# Substitutions in a minibinder against a bacterial DUSAM domain-containing protein

The target is a DUSAM domain-containing protein from bacteria.

Target sequence: MNEQHDWDKVREWEKRLDQDQVLAPDVTDLIRRVARDVAIPEEEAQRAVGTPIAATMLLREMSRRIREGSRRLMRAISEANRRKEAGDAAGARKILEEVLAAEIVPLYRQHVEAELSYLE

Starting binder sequence: PTPKEQLAEYLEVLSADMSPDQLFWALIAILRILRAIMAEAPPSDTELRGLIKRGRHLIMDTFQGLENEDDEKIAKKVGELRETLRKIIES

Co-folded model of the target and the binder:
Amino acid sequence: MNEQHDWDKVREWEKRLDQDQVLAPDVTDLIRRVARDVAIPEEEAQRAVGTPIAATMLLREMSRRIREGSRRLMRAISEANRRKEAGDAAGARKILEEVLAAEIVPLYRQHVEAELSYLE
Amino acid sequence: PTPKEQLAEYLEVLSADMSPDQLFWALIAILRILRAIMAEAPPSDTELRGLIKRGRHLIMDTFQGLENEDDEKIAKKVGELRETLRKIIES
Repeated sequence: MNEQHDWDKVREWEKRLDQDQVLAPDVTDLIRRVARDVAIPEEEAQRAVGTPIAATMLLREMSRRIREGSRRLMRAISEANRRKEAGDAAGARKILEEVLAAEIVPLYRQHVEAELSYLE
Repeated sequence: PTPKEQLAEYLEVLSADMSPDQLFWALIAILRILRAIMAEAPPSDTELRGLIKRGRHLIMDTFQGLENEDDEKIAKKVGELRETLRKIIES
């Protein structure tokens, strides 16, 4: 999906030691797209792309949200699968429903919904 | 592309040498593809259904390796996963 490609680029920028090009148009466009993906307000993203320090700080925050969301999703899927295999389908569903109720990032919500459908 | 063709594309790039983030998203995509293959599989094809279940187990084990930063477990489980996916594609 296009979000996954953009998110990989944000991770690459987080690892760079040299941020001199962080305000290049392609980078600021990337920042605005990913901010929307990870539920950062558009006005906050627009202010951040005004200076190199703020843009770098936003890239790091977006990378943190992506990493933490991925760990959250991974744990939920693994625990739900383990419960289903142990015969506790209701417990598996409850785990995924609780994650879905708290998750605001659309891509993570989509994956939790897919796992819920798998449990049926 | 068909679900098996999509799976073959992921098999071409799946590697224990991928970054943790790349591996995570590849595994998530593979889970979705395996669900699609399972939905199309005849109930009587117990071998294919068993391979799909084993693939899901290996993905869950790889997730545990990623969470624990256990490179040996990741490499072992990705290797076993690659072989399982090949069998699914060839079935």

All structures and effects on binding described here are computed predictions, not measurements.

## Asp21→Ser

Q: Does Asp21→Ser, in the binder's second helix, weaken binding to the target?

A: No, predicted binding is far stronger. Asp21 forms a salt bridge with target Arg11, whereas serine hydrogen-bonds to target Asp8. Removing a negative charge near that acidic residue may be worth more than the lost bridge. Other contacts also rearrange, with binder Arg32 now reaching target His111 and Glu115. This variant becomes the template, the best design so far and the basis for further substitutions.

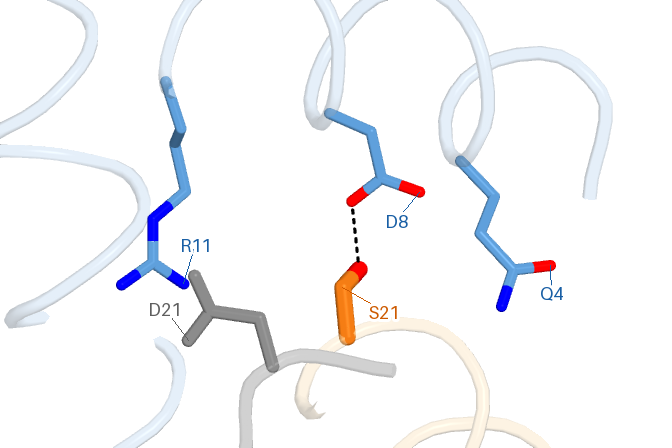
Asp21→Ser, with the old side chain in gray, the new one in orange, and target Gln4, Asp8 and Arg11 in blue. In every panel, a dashed line is a polar contact in that particular model; the text counts only contacts that most of the models share.

## Gln22→Ala

Q: Would Gln22→Ala make the binder better?

A: Probably not; it looks unchanged. Gln22, in the second helix, only grazes target Gln4 and Asp8, and alanine keeps a faint contact with Gln4. The longer polar side chain seems to contribute little. The template stays as it is.

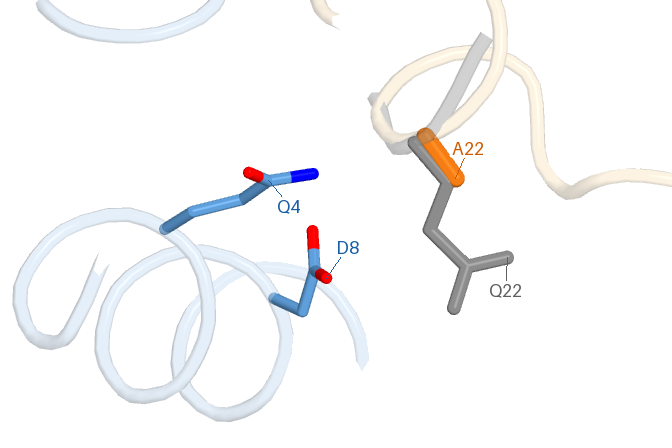
Gln22→Ala beside target Gln4 and Asp8.

## Phe24→Met

Q: True or false: Phe24→Met would cost the binder some of its binding.

A: False; it is predicted to gain binding. From the second helix, Phe24 rests against target Ser70, Leu73 and Met74, and methionine keeps Ser70 and Met74. A flexible hydrophobic chain may settle against this target helix more easily than a rigid ring, though no added contact explains the gain. Met24 joins the template.

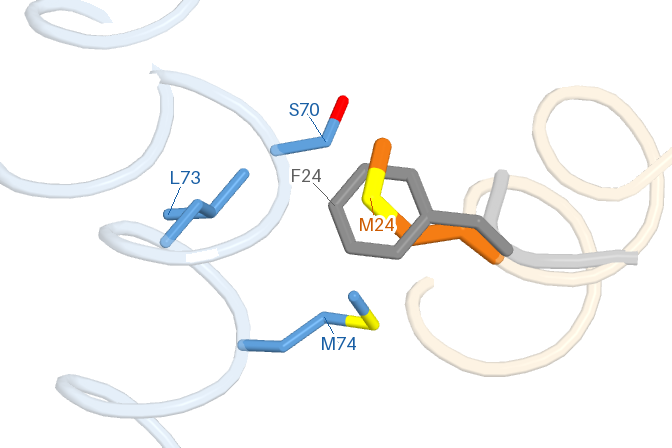
Phe24→Met with target Ser70, Leu73 and Met74.

## Arg32→Lys

Q: Does Arg32→Lys make this a weaker binder?

A: Yes, it is modelled as weaker. Arg32, on the second helix, hydrogen-bonds to both the backbone and side chain of target His111 and forms a salt bridge with target Glu115. Lysine retains only the bond to the histidine side chain. Positive charge alone apparently cannot replace arginine's reach and multiple hydrogen-bond donors, so the template keeps Arg32.

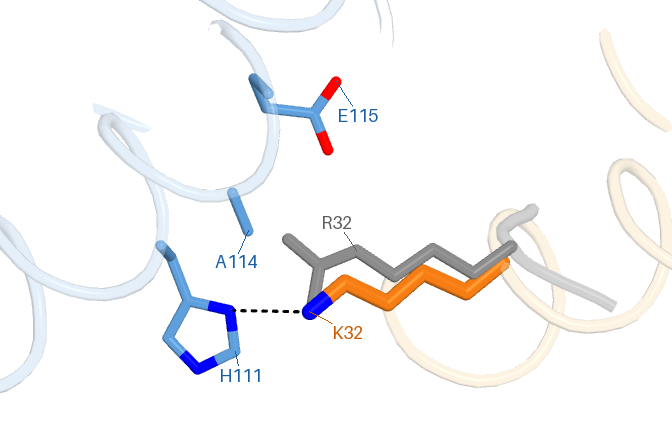
Arg32→Lys near target His111, Ala114 and Glu115.

## Ile28→Ala

Q: Would Ile28→Ala improve the binder?

A: Probably not; it looks far worse. In the template, Ile28 extends from the middle of the second helix onto target Leu73 and Ile77. With alanine, the binder cannot be placed reliably on the target. A methyl group is probably too small to cover this hydrophobic patch, and the substitution is dropped.

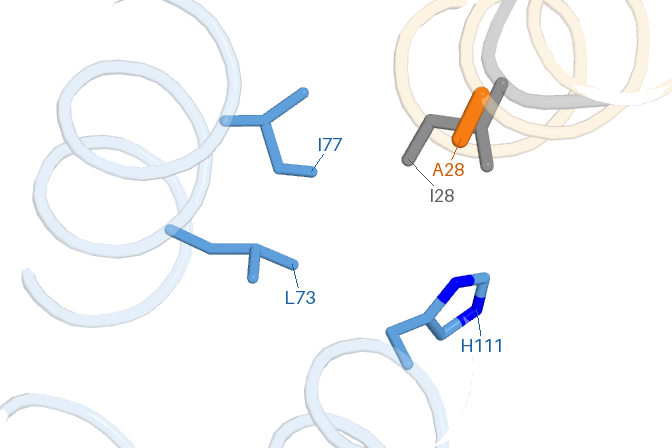
Ile28→Ala with target Leu73, Ile77 and His111.

## Leu66→Phe

Q: True or false: Leu66→Phe would loosen the binder's hold on the target.

A: False; predicted binding is retained. Either side chain at this third-helix position lies against target Met74, although with phenylalanine binder Glu67 loses its packing against target Arg71 and Arg75. The larger ring brings no evident benefit, and Leu66 stays.

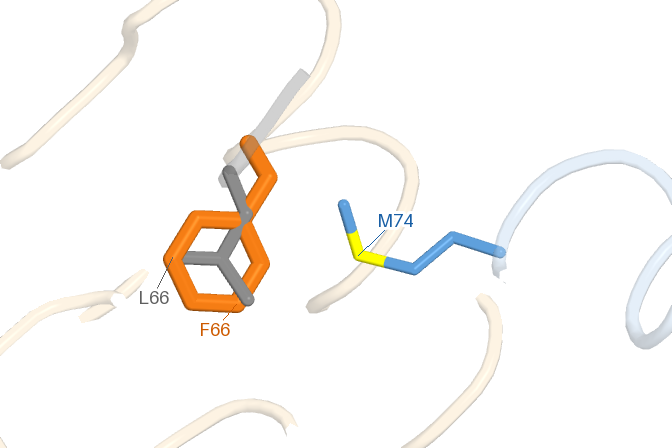
Leu66→Phe beside target Met74.

## Glu69→Val

Q: Does Glu69→Val weaken binding to the target?

A: Yes, it is expected to be much weaker. Glu69 sits in a binder loop and makes a salt bridge with target Arg71. Valine cannot form that pair, and the variant has no trustworthy bound arrangement. The lost charge may be responsible, or the branched side chain may suit the loop poorly. The template keeps Glu69.

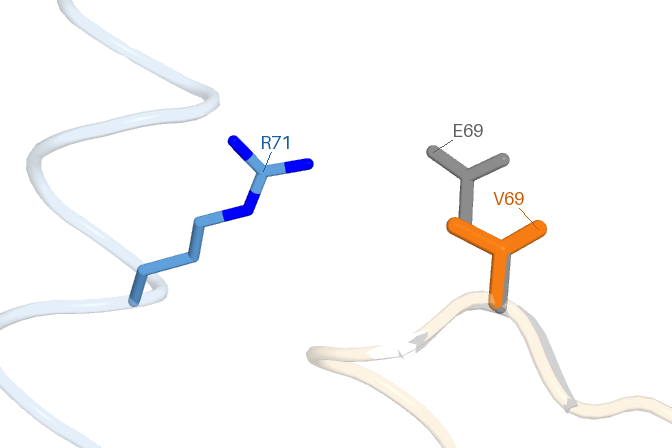
Glu69→Val near target Arg71, with the variant overlaid on the template's pose.

## Phe63→Trp

Q: Would Phe63→Trp give a better binder?

A: Probably not; the prediction is far worse. Phe63, in the third helix, sits against target Met74 and Ile77. Tryptophan keeps both, adds target Leu73 and hydrogen-bonds to target Ser70. However, binder Met24 loses target Met74, and binder Ile28 loses target Leu73 and Ile77. The bulkier ring seems to make its contacts at its neighbors' expense, and it is not kept.

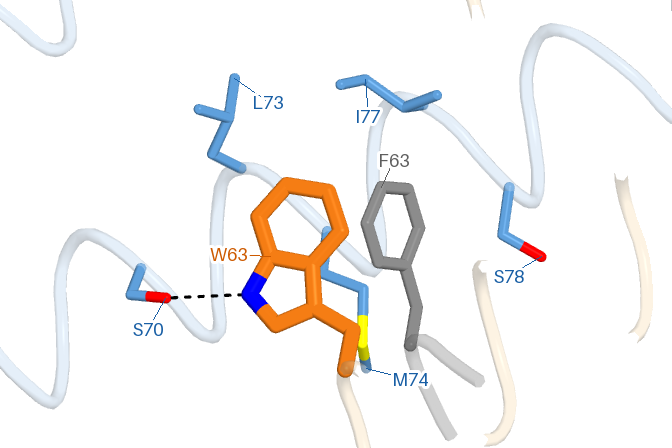
Phe63→Trp among target Ser70, Leu73, Met74, Ile77 and Ser78.

## Phe63→Val

Q: True or false: Phe63→Val would sacrifice some binding.

A: True, the model predicts a loss. Valine reaches target Met74 but no longer Ile77, and the binder shifts. Its Ser21 gains contacts with target Gln4 and Asp8, while its Ile28 leaves target Leu73 and Ile77. Since a smaller and a larger residue both disturb Ile28, position 63 appears to need a close fit. Phe63 remains.

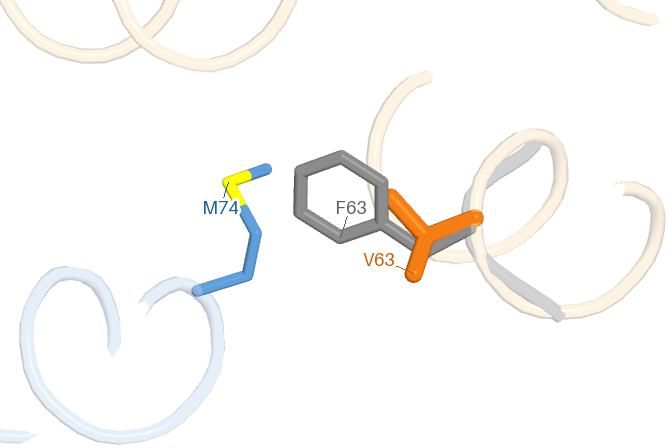
Phe63→Val beside target Met74, with the old binder overlaid on the new pose.

## Gln22→Ala + Trp25→Phe

Q: Does Gln22→Ala + Trp25→Phe make this a weaker binder?

A: No, the pair is predicted to make it stronger. In the second helix, Ala22 only skims the target, as glutamine does. Phe25 keeps tryptophan's contacts with target Leu107, Tyr108 and His111, and trades Gln4 and Leu73 for Trp7. Binder Ser19 and Ser21 also gain contacts around target His5 and Asp8.

Gln22→Ala alone looks neutral on an earlier template, which points to the smaller ring as the likelier cause, but Trp25→Phe is not tested separately. Both substitutions enter the template.

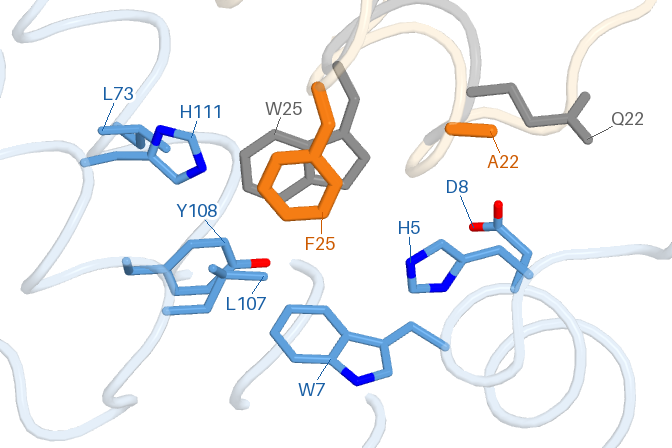
Gln22→Ala + Trp25→Phe with target His5, Trp7, Asp8, Leu73, Leu107, Tyr108 and His111.

## Phe25→Val

Q: Would Phe25→Val make the binder better?

A: Probably not; it looks much worse. Phe25 nestles among target Trp7, Leu107, Tyr108 and His111, whereas valine merely brushes target Gln4. This largely aromatic pocket seems to need the reach and broad face of a ring, beyond simple hydrophobicity. The template keeps Phe25.

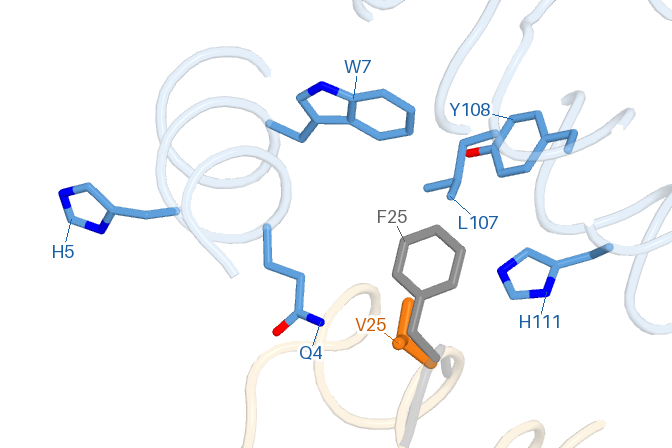
Phe25→Val with target Gln4, His5, Trp7, Leu107, Tyr108 and His111.

## Phe63→Tyr

Q: True or false: Phe63→Tyr would cost the binder some affinity.

A: True, and the computed loss is large. Tyrosine hydrogen-bonds to target Ser70 and the backbone of Arg71, keeping Met74 but leaving Ile77. The binder moves, and its Met24 comes off target Leu73 and Met74. Satisfying the added hydroxyl may pull the hydrophobic surfaces out of register. Phe63 stays.

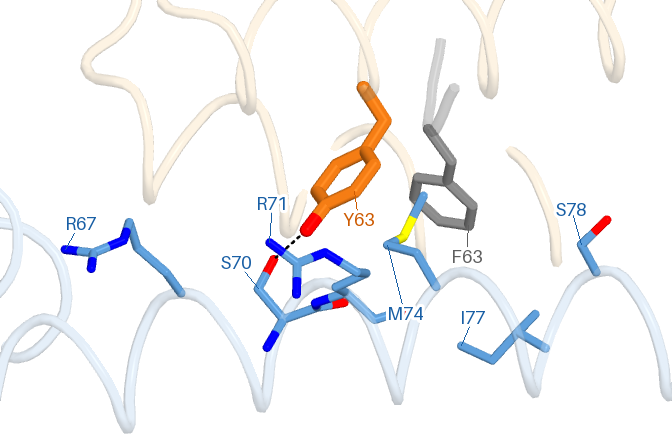
Phe63→Tyr near target Ser70, Arg71, Met74 and Ile77.

## Glu67→Ile

Q: Does Glu67→Ile weaken the binder's grip on the target?

A: No, modelled binding is about the same. Glu67, on the third helix, lies along target Arg71 and Arg75 and forms a salt bridge with the latter. Isoleucine instead rests on target Met74 and Arg75, so nonpolar contact may offset the lost charge pair. The template is unchanged.

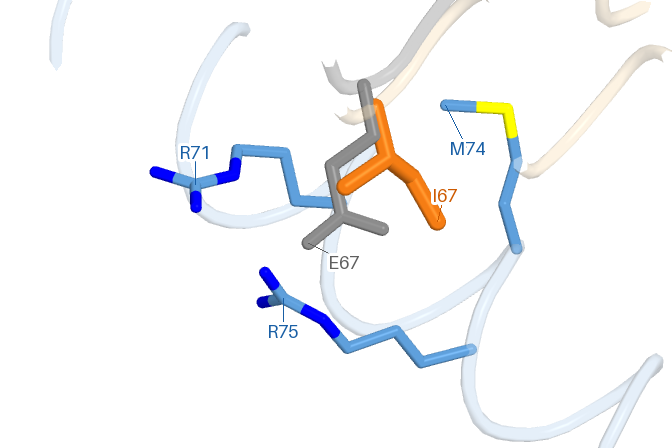
Glu67→Ile beside target Arg71, Met74 and Arg75.

## Ser19→Gly

Q: Would Ser19→Gly improve the binder?

A: Probably, yes. Ser19, in the loop before the second helix, touches and hydrogen-bonds to target Asp8, which glycine hardly contacts. In exchange, binder Pro20 settles against target Arg11 and binder Ser21 hydrogen-bonds to it, while leaving target His5. Glycine's backbone freedom may let the start of the helix seat better. Gly19 joins the template.

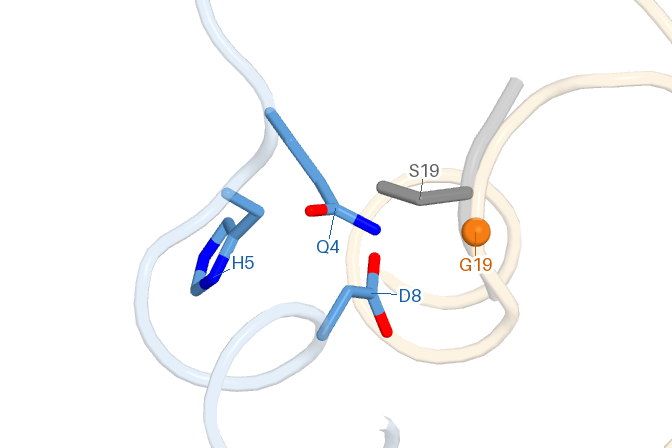
Ser19→Gly near target Gln4, His5 and Asp8.

## Ser21→Val

Q: True or false: Ser21→Val would take away some binding.

A: False; binding is expected to hold. Valine gives up serine's side-chain hydrogen bonds to target Asp8 and Arg11, keeps the backbone bond to Asp8, and leans on target His5, Trp7 and Asp8. That two small uncharged residues do similarly well fits the idea that the original aspartate's charge is unwelcome. Ser21 stays.

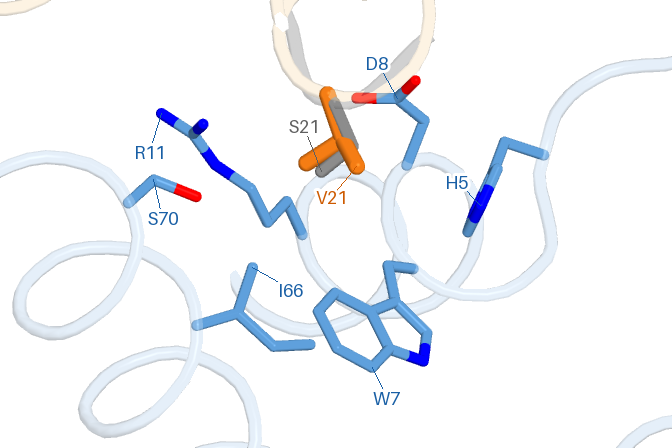
Ser21→Val with target His5, Trp7, Asp8 and Arg11.

## His57→Asp

Q: Does His57→Asp make this a weaker binder?

A: No, predicted binding is essentially unchanged. His57, in the third helix, makes only glancing contact with target Glu85, and aspartate has no consistent partner. The position is probably too peripheral for the like charges to matter much. The template keeps His57.

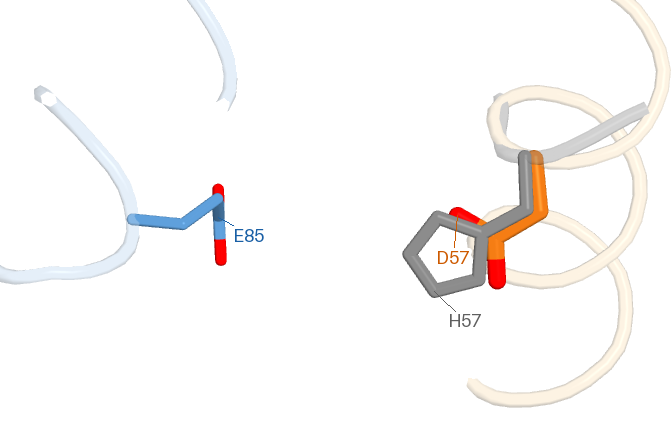
His57→Asp and target Glu85.

## Arg56→Gln

Q: Would Arg56→Gln give a better binder?

A: Probably not; it looks about the same. Glutamine at this third-helix position loses arginine's salt bridge with target Glu85, but binder Lys53 forms one instead. A nearby positive charge apparently covers the loss. Arg56 remains in the template.

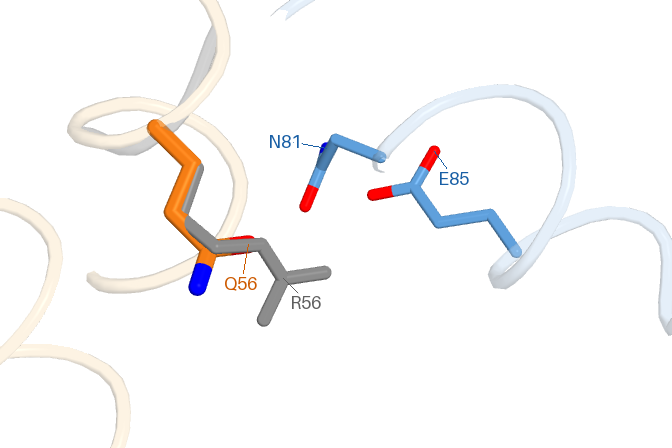
Arg56→Gln near target Asn81 and Glu85.

## Glu67→Ile with Gly19 in place

Q: True or false: Glu67→Ile would cost binding now that the template carries Gly19.

A: False; computed binding is again retained. Isoleucine loses the salt bridge with target Arg75 but still lies against Arg71 and Arg75, and adds target Met74. The trade once more seems even, and Glu67 stays.

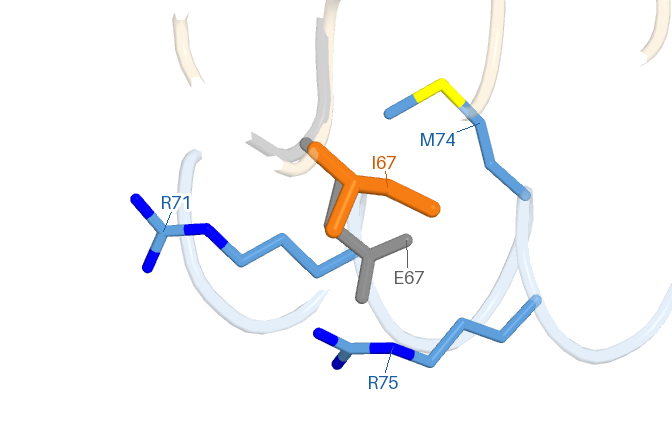
Glu67→Ile with target Arg71, Met74 and Arg75.

## His57→Tyr

Q: Does His57→Tyr weaken binding to the target?

A: No, it is predicted to stay about the same. The longer tyrosine turns histidine's faint contact with target Glu85 into a hydrogen bond. Such a bond may be worth little at the rim of an interface, where water competes for both partners. The substitution is not carried forward.

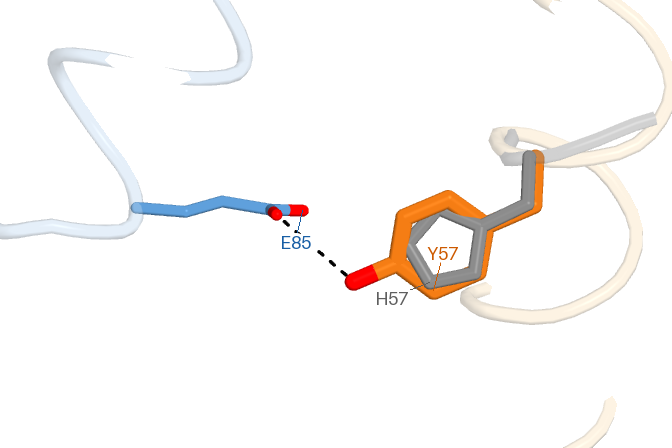
His57→Tyr beside target Glu85.

## The best design and what this target wants

The best design combines Ser19→Gly + Asp21→Ser + Gln22→Ala + Phe24→Met + Trp25→Phe. It is predicted to bind far better than the starting binder, and its interface is modelled with confidence.

Final binder sequence: PTPKEQLAEYLEVLSADMGPSALMFALIAILRILRAIMAEAPPSDTELRGLIKRGRHLIMDTFQGLENEDDEKIAKKVGELRETLRKIIES

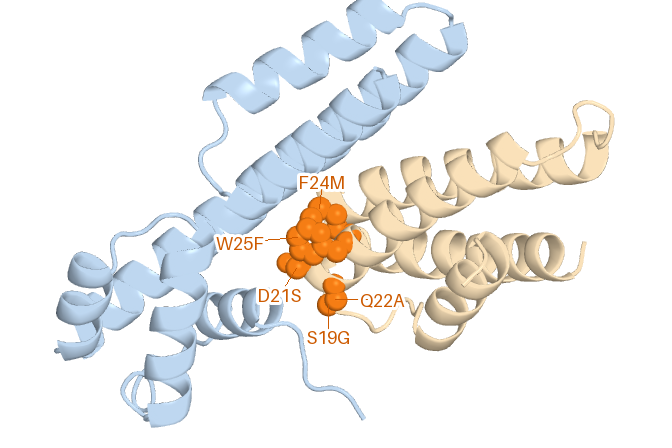
The whole final complex, with the target in pale blue, the binder in pale orange, and side chains that differ from the start as orange spheres.

The predictions favor a closely fitted hydrophobic center on the binder's second and third helices. Met24, Ile28 and Phe63 cover target Leu73, Met74 and Ile77, with flexible methionine preferred to phenylalanine at 24, a substantial aliphatic side chain at 28, and phenylalanine ahead of every alternative tried at 63. Binder position 25 does best with an aromatic ring among target Trp7, Leu107, Tyr108 and His111.

Around that center, they favor glycine at binder position 19, a small uncharged residue at 21, arginine at 32 for target His111 and Glu115, and glutamate at 69 near target Arg71. Binder positions 22, 56, 57, 66 and 67 tolerate the substitutions tried.

The predictions argue against aspartate at binder position 21, lysine at 32, valine at 69, and small side chains at 25, 28 or 63. They also disfavor extra bulk or a hydroxyl at 63, where new hydrogen bonds come with the loss of neighboring hydrophobic packing.